Nanobody substitutions against an HPt domain-containing protein

The target is an HPt domain-containing protein from Nitrosopumilales.

Target sequence: MSNEFLKVATAEINDEISTISNILSACHTPLDVSANASKIQKSTHKIKGLAPMMGKEELGALSSMLDSLLKKITDETITDEIFESLIISVDAMKKSMTQSDINLNEIKQKIFQISSTFI

Starting nanobody, numbered sequentially rather than by an antibody scheme: EVKLVESGGGLVQPGGSLRLSCAASGGTGRVLKMGWYRQTPGKQRDLVADITLVNVIMYGDSVKGRFTISRDNTKNTVYLQMNSLKPEDTAVYYCARLFFSRIGGYLELYTYWGQGTQVTVSS

Here is the predicted structure of the unmutated complex.
Amino acid sequence: MSNEFLKVATAEINDEISTISNILSACHTPLDVSANASKIQKSTHKIKGLAPMMGKEELGALSSMLDSLLKKITDETITDEIFESLIISVDAMKKSMTQSDINLNEIKQKIFQISSTFI
Amino acid sequence: EVKLVESGGGLVQPGGSLRLSCAASGGTGRVLKMGWYRQTPGKQRDLVADITLVNVIMYGDSVKGRFTISRDNTKNTVYLQMNSLKPEDTAVYYCARLFFSRIGGYLELYTYWGQGTQVTVSS
Repeated sequence: MSNEFLKVATAEINDEISTISNILSACHTPLDVSANASKIQKSTHKIKGLAPMMGKEELGALSSMLDSLLKKITDETITDEIFESLIISVDAMKKSMTQSDINLNEIKQKIFQISSTFI
Repeated sequence: EVKLVESGGGLVQPGGSLRLSCAASGGTGRVLKMGWYRQTPGKQRDLVADITLVNVIMYGDSVKGRFTISRDNTKNTVYLQMNSLKPEDTAVYYCARLFFSRIGGYLELYTYWGQGTQVTVSS
């Protein structure tokens, strides 16, 4: 795998994570999150496609779960826990890009439990 | 209302250790993230360490391998074990917690800060 591909893909994943973070930081209510779910989902969709190509299988799996969740919450009333889950997930995704010891599968399992009513 | 009380600061020689504690009282809701920041005069607050409710931990680059964050959910307390202290670690250390809280029927994110505890590392 070329260093140029890894460099470009890394930059693109970081940009998409930042986009999600910026959207969520502007959300104040559950309705804000639901109203922006399709925008956030566009970014999770790109990450779930790119991450496995870089060997980041756990990031891809978490992004895939979030992508599915975001489709289901579009224009729905969501719980405080779902909003919390999205914030925690984005924080974990950011950390995984700079720390190799982040276990995203454990985080995915915890978020799945919190979001079980939609999955 | 959330109240954060830091303790454990003080004066220590280089190479020494301190353990900071931050106990929370009051407030309802879920603490998403808690951690420690530090500030020297004339500078912005820098991340030292944080931990989420799902145990994702991040350390500032200058403290990795020397500092350890942990929490005790039964006491609603977060700790910072600081080993191999250096003069550069001298600062006011602030406890911080990120909450969801309801205001006027809307869920809002808030960061609550303690008043800070002084850590001084000098020979």

All structures and effects on binding described here are computed predictions, not laboratory measurements.

Problem: What happens when the binder changes R to N at position 102, in CDR3?

Solution: The substitution is predicted to weaken binding and is dropped. R102 forms a salt bridge with target D80, which the shorter, neutral asparagine cannot make. The mutant has no reliably modelled position on the target.

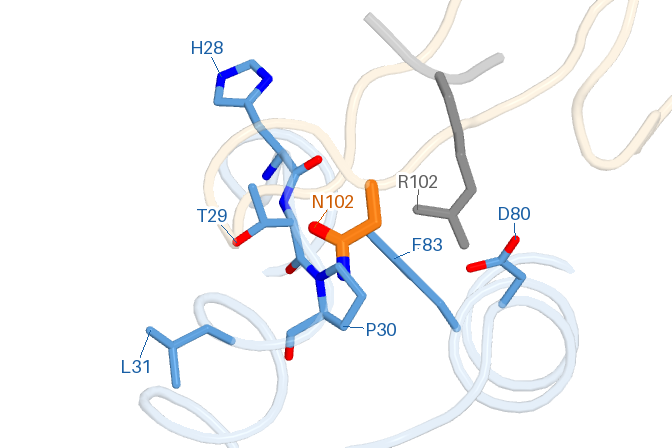
R to N at position 102, overlaid on the parent pose, with the old side chain gray, the new one orange and target residues, including P30 and D80, blue. The close-ups each come from a single predicted structure, whose polar contacts are dashed; some don't hold up in repeat predictions, and the text doesn't count them.

Problem: What about R to E at position 102 with L to H at position 107, both in CDR3?

Solution: This mutant is inferior by the score, so the parent sequence stays. Its placement is uncertain. Glutamate might repel target D80, and histidine might disturb the packing of L107 against target P30 and D80, but the effects cannot be separated.

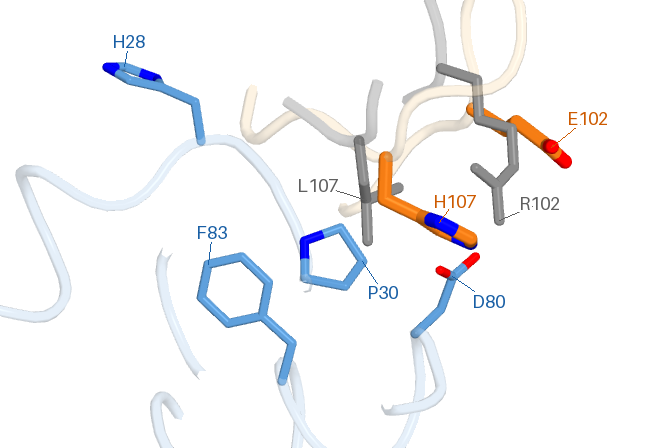
R to E at position 102 and L to H at position 107, overlaid on the parent pose near target P30 and D80.

Problem: How does E to L at position 108, in CDR3, fare?

Solution: The mutant is predicted to bind more weakly and is set aside. Leucine's side chain cannot reproduce the hydrogen bond from E108 to target H28, although without a dependable complex the cause stays open.

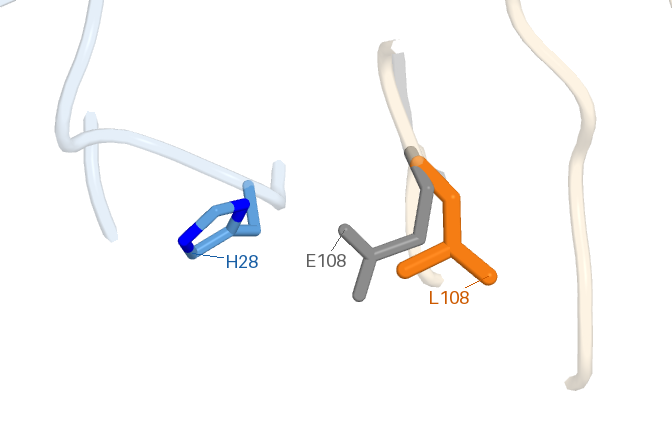
E to L at position 108, beside target H28.

Problem: What follows from V to E at position 56, in CDR2, with L to N at position 107?

Solution: Predicted binding weakens, and neither substitution is kept. V56 rests against target K95 and I107, with a backbone hydrogen bond to K95, while binder L107 meets target P30 and D80. The new contacts are unclear, but making two hydrophobic residues polar may cost packing at either site.

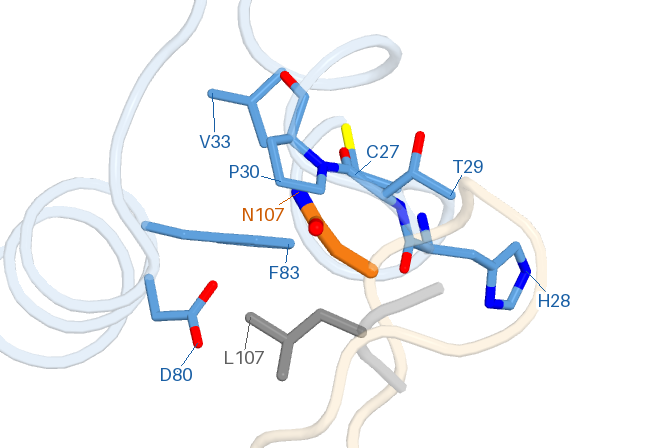
L to N at position 107, overlaid on the parent pose near target P30 and D80.

Problem: How does E to V at position 108 compare with the parent sequence?

Solution: It is inferior by the score, and E108 stays. No trustworthy arrangement emerges. Valine, like leucine, offers target H28 no side-chain hydrogen bond, and this position may disfavor hydrophobic residues.

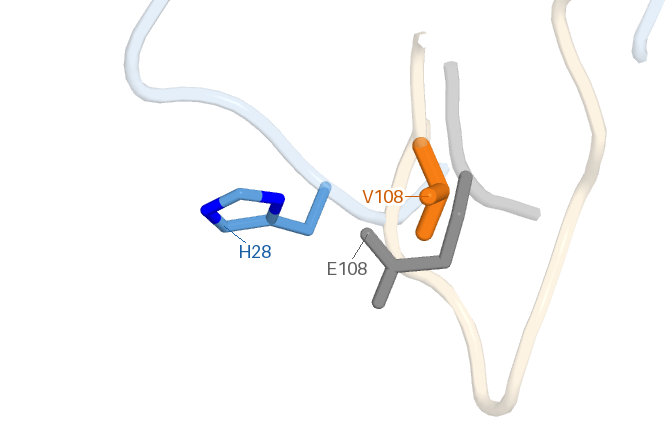
E to V at position 108, overlaid on the parent pose beside target H28.

Problem: What does L to V at position 53, in CDR2, do?

Solution: It is predicted to weaken binding and is discarded. L53 lies against target I88. The mutant cannot be placed with confidence, but valine may be too short to reach that hydrophobic neighbor.

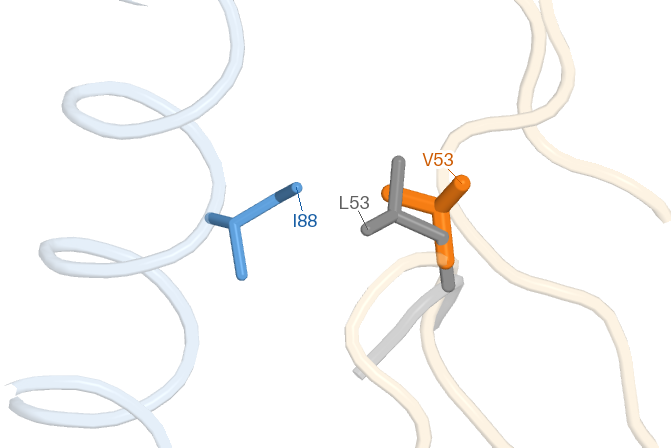
L to V at position 53, beside target I88.

Problem: What is the effect of L to Y at position 107?

Solution: The mutant is predicted to bind far more tightly and becomes the parent sequence. Where leucine touches target P30 and D80, tyrosine covers H28, T29, P30 and F83, and its backbone hydrogen-bonds to that of H28. Binder F100 gains contact with target D80, and binder Y106 with H28. The broad ring probably fills this patch better, outweighing the loss of two links: binder R30 to target E81, and binder E108 to target H28.

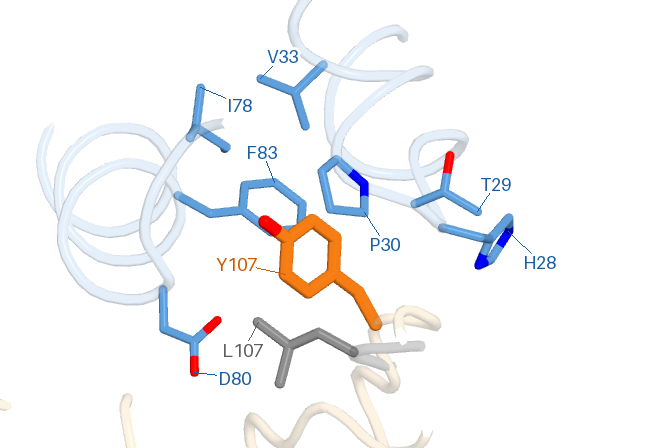
L to Y at position 107, among target H28, T29, P30 and F83.

Problem: What happens with M to Q at position 58, in CDR2?

Solution: Predicted binding weakens sharply, so the substitution is rejected. M58 packs against target K95 and Q99. Glutamine is similar in length, and with no credible complex, the contacts do not explain so large a loss.

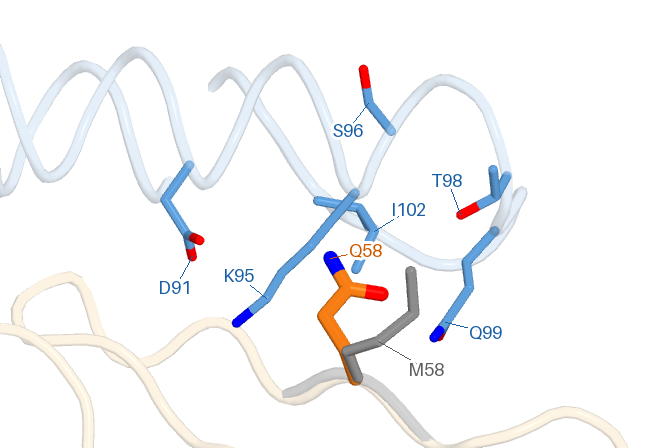
M to Q at position 58, overlaid on the parent pose near target K95 and Q99.

Problem: And Y to H at position 59, also in CDR2?

Solution: Predicted binding is essentially unchanged, and the parent sequence keeps Y59. Either ring only grazes target Q99, which probably explains the indifference.

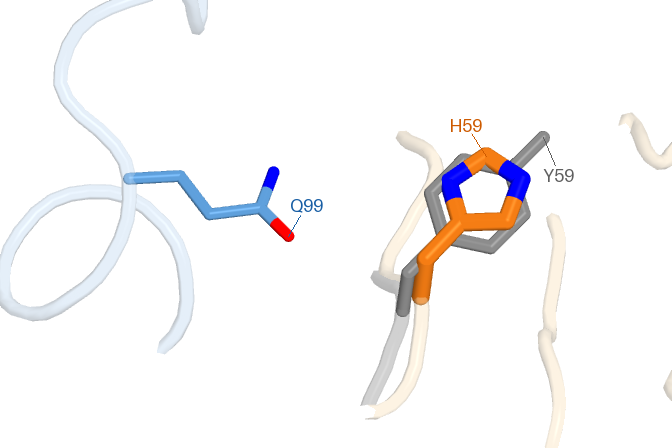
Y to H at position 59, beside target Q99.

Problem: How does Y to H at position 107 fare?

Solution: The mutant is far inferior by the score, and Y107 stays. Histidine retains the backbone bond to target H28 and the packing against P30 and F83, and adds hydrogen bonds to D80 and the H28 backbone. However, it loses packing against H28 and T29, while binder V56 loses its packing against target K95. Extra hydrogen bonds apparently cannot replace the larger ring's coverage.

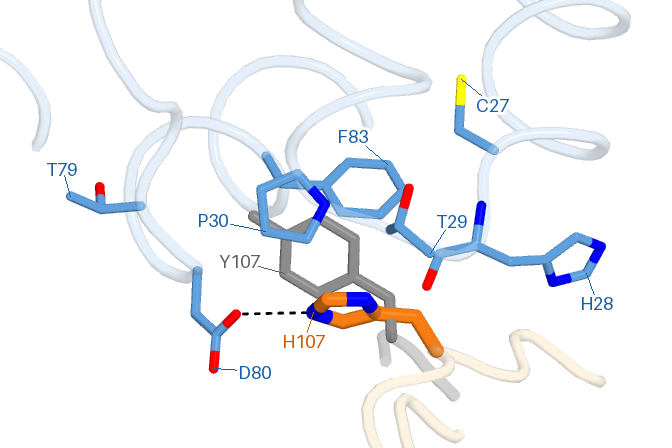
Y to H at position 107, among target H28, P30, D80 and F83.

Problem: What does M to E at position 58 do?

Solution: It is predicted to strengthen binding and enters the parent sequence. Glutamate, like methionine, lies against target K95 and Q99. The contrast with glutamine suggests that negative charge near K95 helps, although E58 forms no salt bridge. Elsewhere, binder L32 gains target I88, and binder V54 and N55 gain target E106. Binder V54, V56 and L109 lose packing against target K110, I107 and I87, respectively.

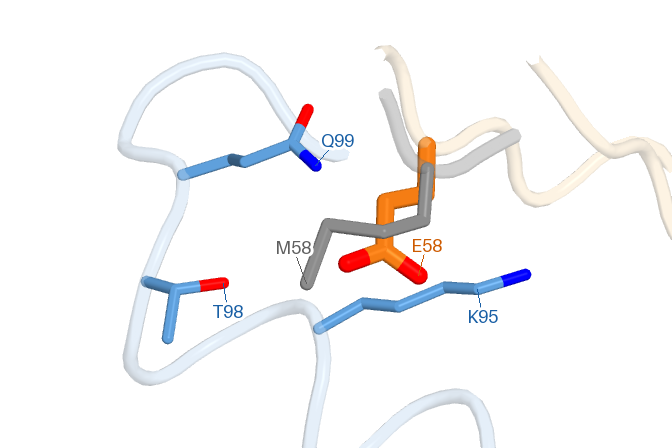
M to E at position 58, near target K95, T98 and Q99.

Problem: What follows from Y to G at position 107?

Solution: Binding is predicted to be much weaker, so tyrosine remains. Y107 now spans target H28, T29, P30, V33 and F83. Glycine removes the whole side chain and may loosen the loop, and the mutant finds no convincing placement.

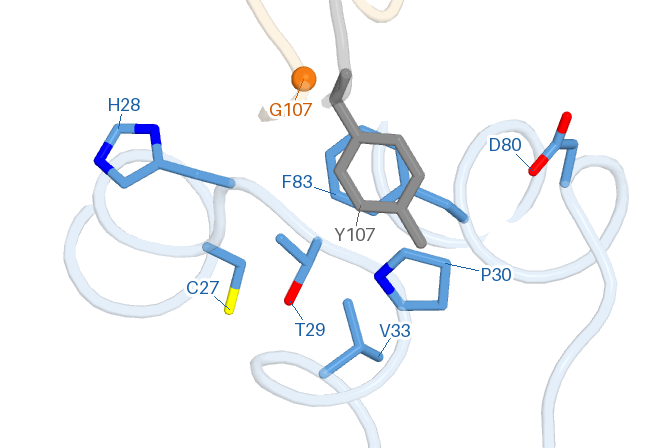
Y to G at position 107, overlaid on the parent pose near target H28, P30, V33 and F83.

Problem: What is the effect of R to K at position 102?

Solution: The substitution is predicted to weaken binding greatly and is dropped. R102 packs against target P30 and D80 and forms a salt bridge with D80. The mutant's contacts are uncertain, but since lysine is also positive, arginine's reach and flat, forked tip probably matter.

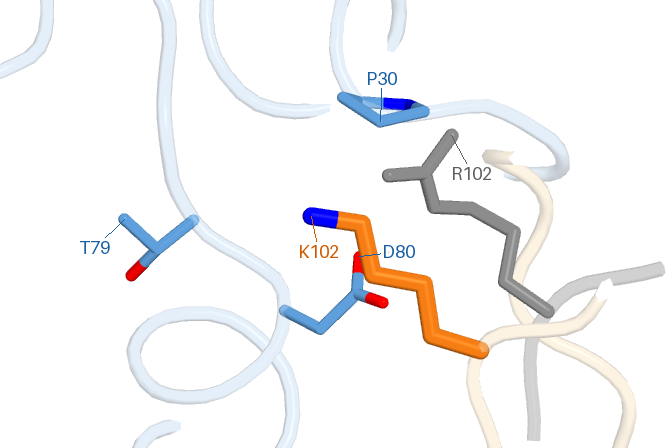
R to K at position 102, overlaid on the parent pose near target P30, T79 and D80.

Problem: What about R to W at position 102?

Solution: By the score this mutant is far inferior, and R102 stays. No reliable complex is obtained. Tryptophan offers a flat surface but no charge for target D80, suggesting that bulk alone is not enough.

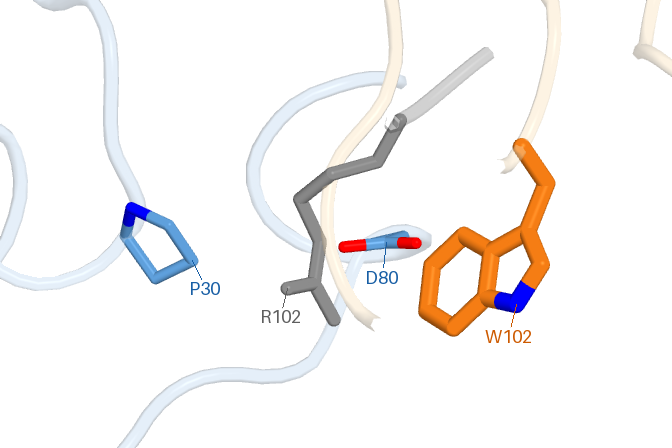
R to W at position 102, overlaid on the parent pose near target P30 and D80.

Problem: How does I to H at position 57, in CDR2, fare?

Solution: The mutant is predicted to bind far more weakly and is discarded. I57 only brushes target Q99 and I102, and the mutant's position is unresolved, so the contacts do not explain the result.

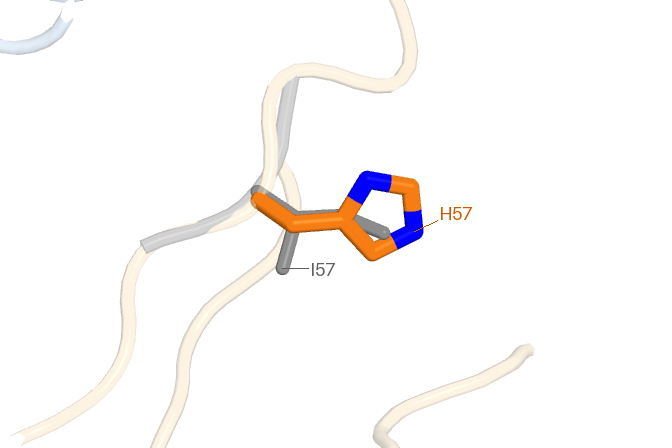
I to H at position 57, overlaid on the parent pose, with no target residue close enough to draw.

Problem: What happens with L to F at position 53 together with Y to S at position 110, in CDR3?

Solution: The pair is superior by the score, and both are kept. Leucine touches only target I88, whereas phenylalanine also reaches E84 and I114. Neither residue at binder position 110 contacts the target steadily. Binder K33 gains packing against target D91, though binder D50 also nears that like charge. Binder V54 trades target E106 and I107 for K110, and binder L32 loses target I88. The ring's wider reach is a plausible cause, but neither substitution is tested alone.

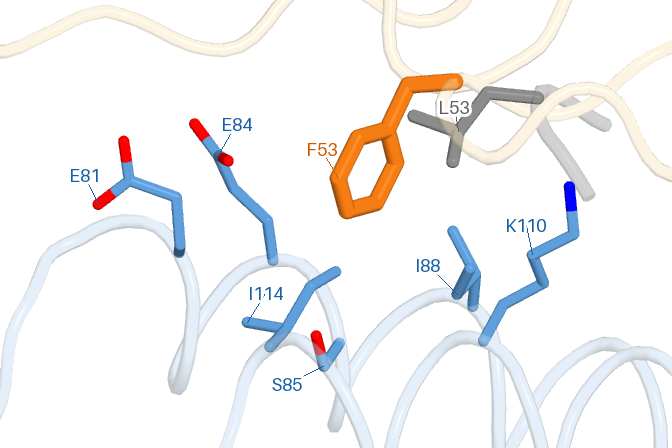
L to F at position 53, among target E84, I88 and I114.

The best design overall carries F53, E58, Y107 and S110. It is predicted to bind far more tightly than the starting nanobody, with a confidently modelled interface.

Final sequence: EVKLVESGGGLVQPGGSLRLSCAASGGTGRVLKMGWYRQTPGKQRDLVADITFVNVIEYGDSVKGRFTISRDNTKNTVYLQMNSLKPEDTAVYYCARLFFSRIGGYYELSTYWGQGTQVTVSS

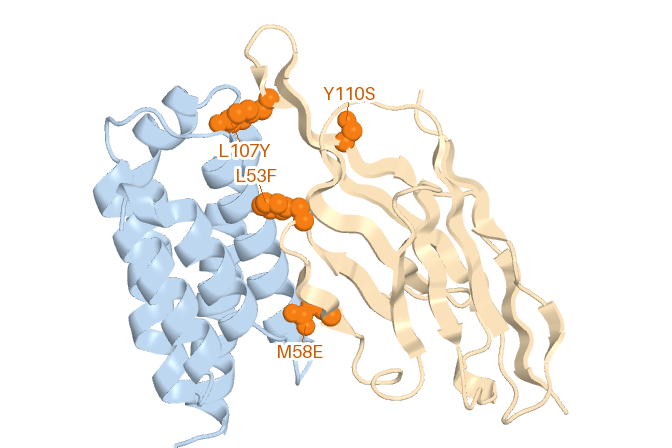
The final complex, with the target pale blue, the binder pale orange and side chains that differ from the start as orange spheres.

Against this target, the predictions favor tyrosine at binder position 107, covering target H28, T29, P30, V33 and F83, and arginine at 102, paired with target D80. They also favor glutamate at 58, which in the final complex touches target I102 and hydrogen-bonds to N103, so attraction to K95 is at most a partial explanation. A large hydrophobic residue at 53 appears to suit the surface around target I88.

Untested binder residues supply much of the remaining interface. L32, F100 and L109 together cover target F83, E84 and I87, while binder R30, K33, D50 and K64 form salt bridges with target E84, D91, K95 and D101, respectively.

The predictions disfavor smaller side chains at binder positions 53 and 107, any tested replacement of R102 including lysine, glutamine at 58, histidine at 57, and leucine or valine at 108.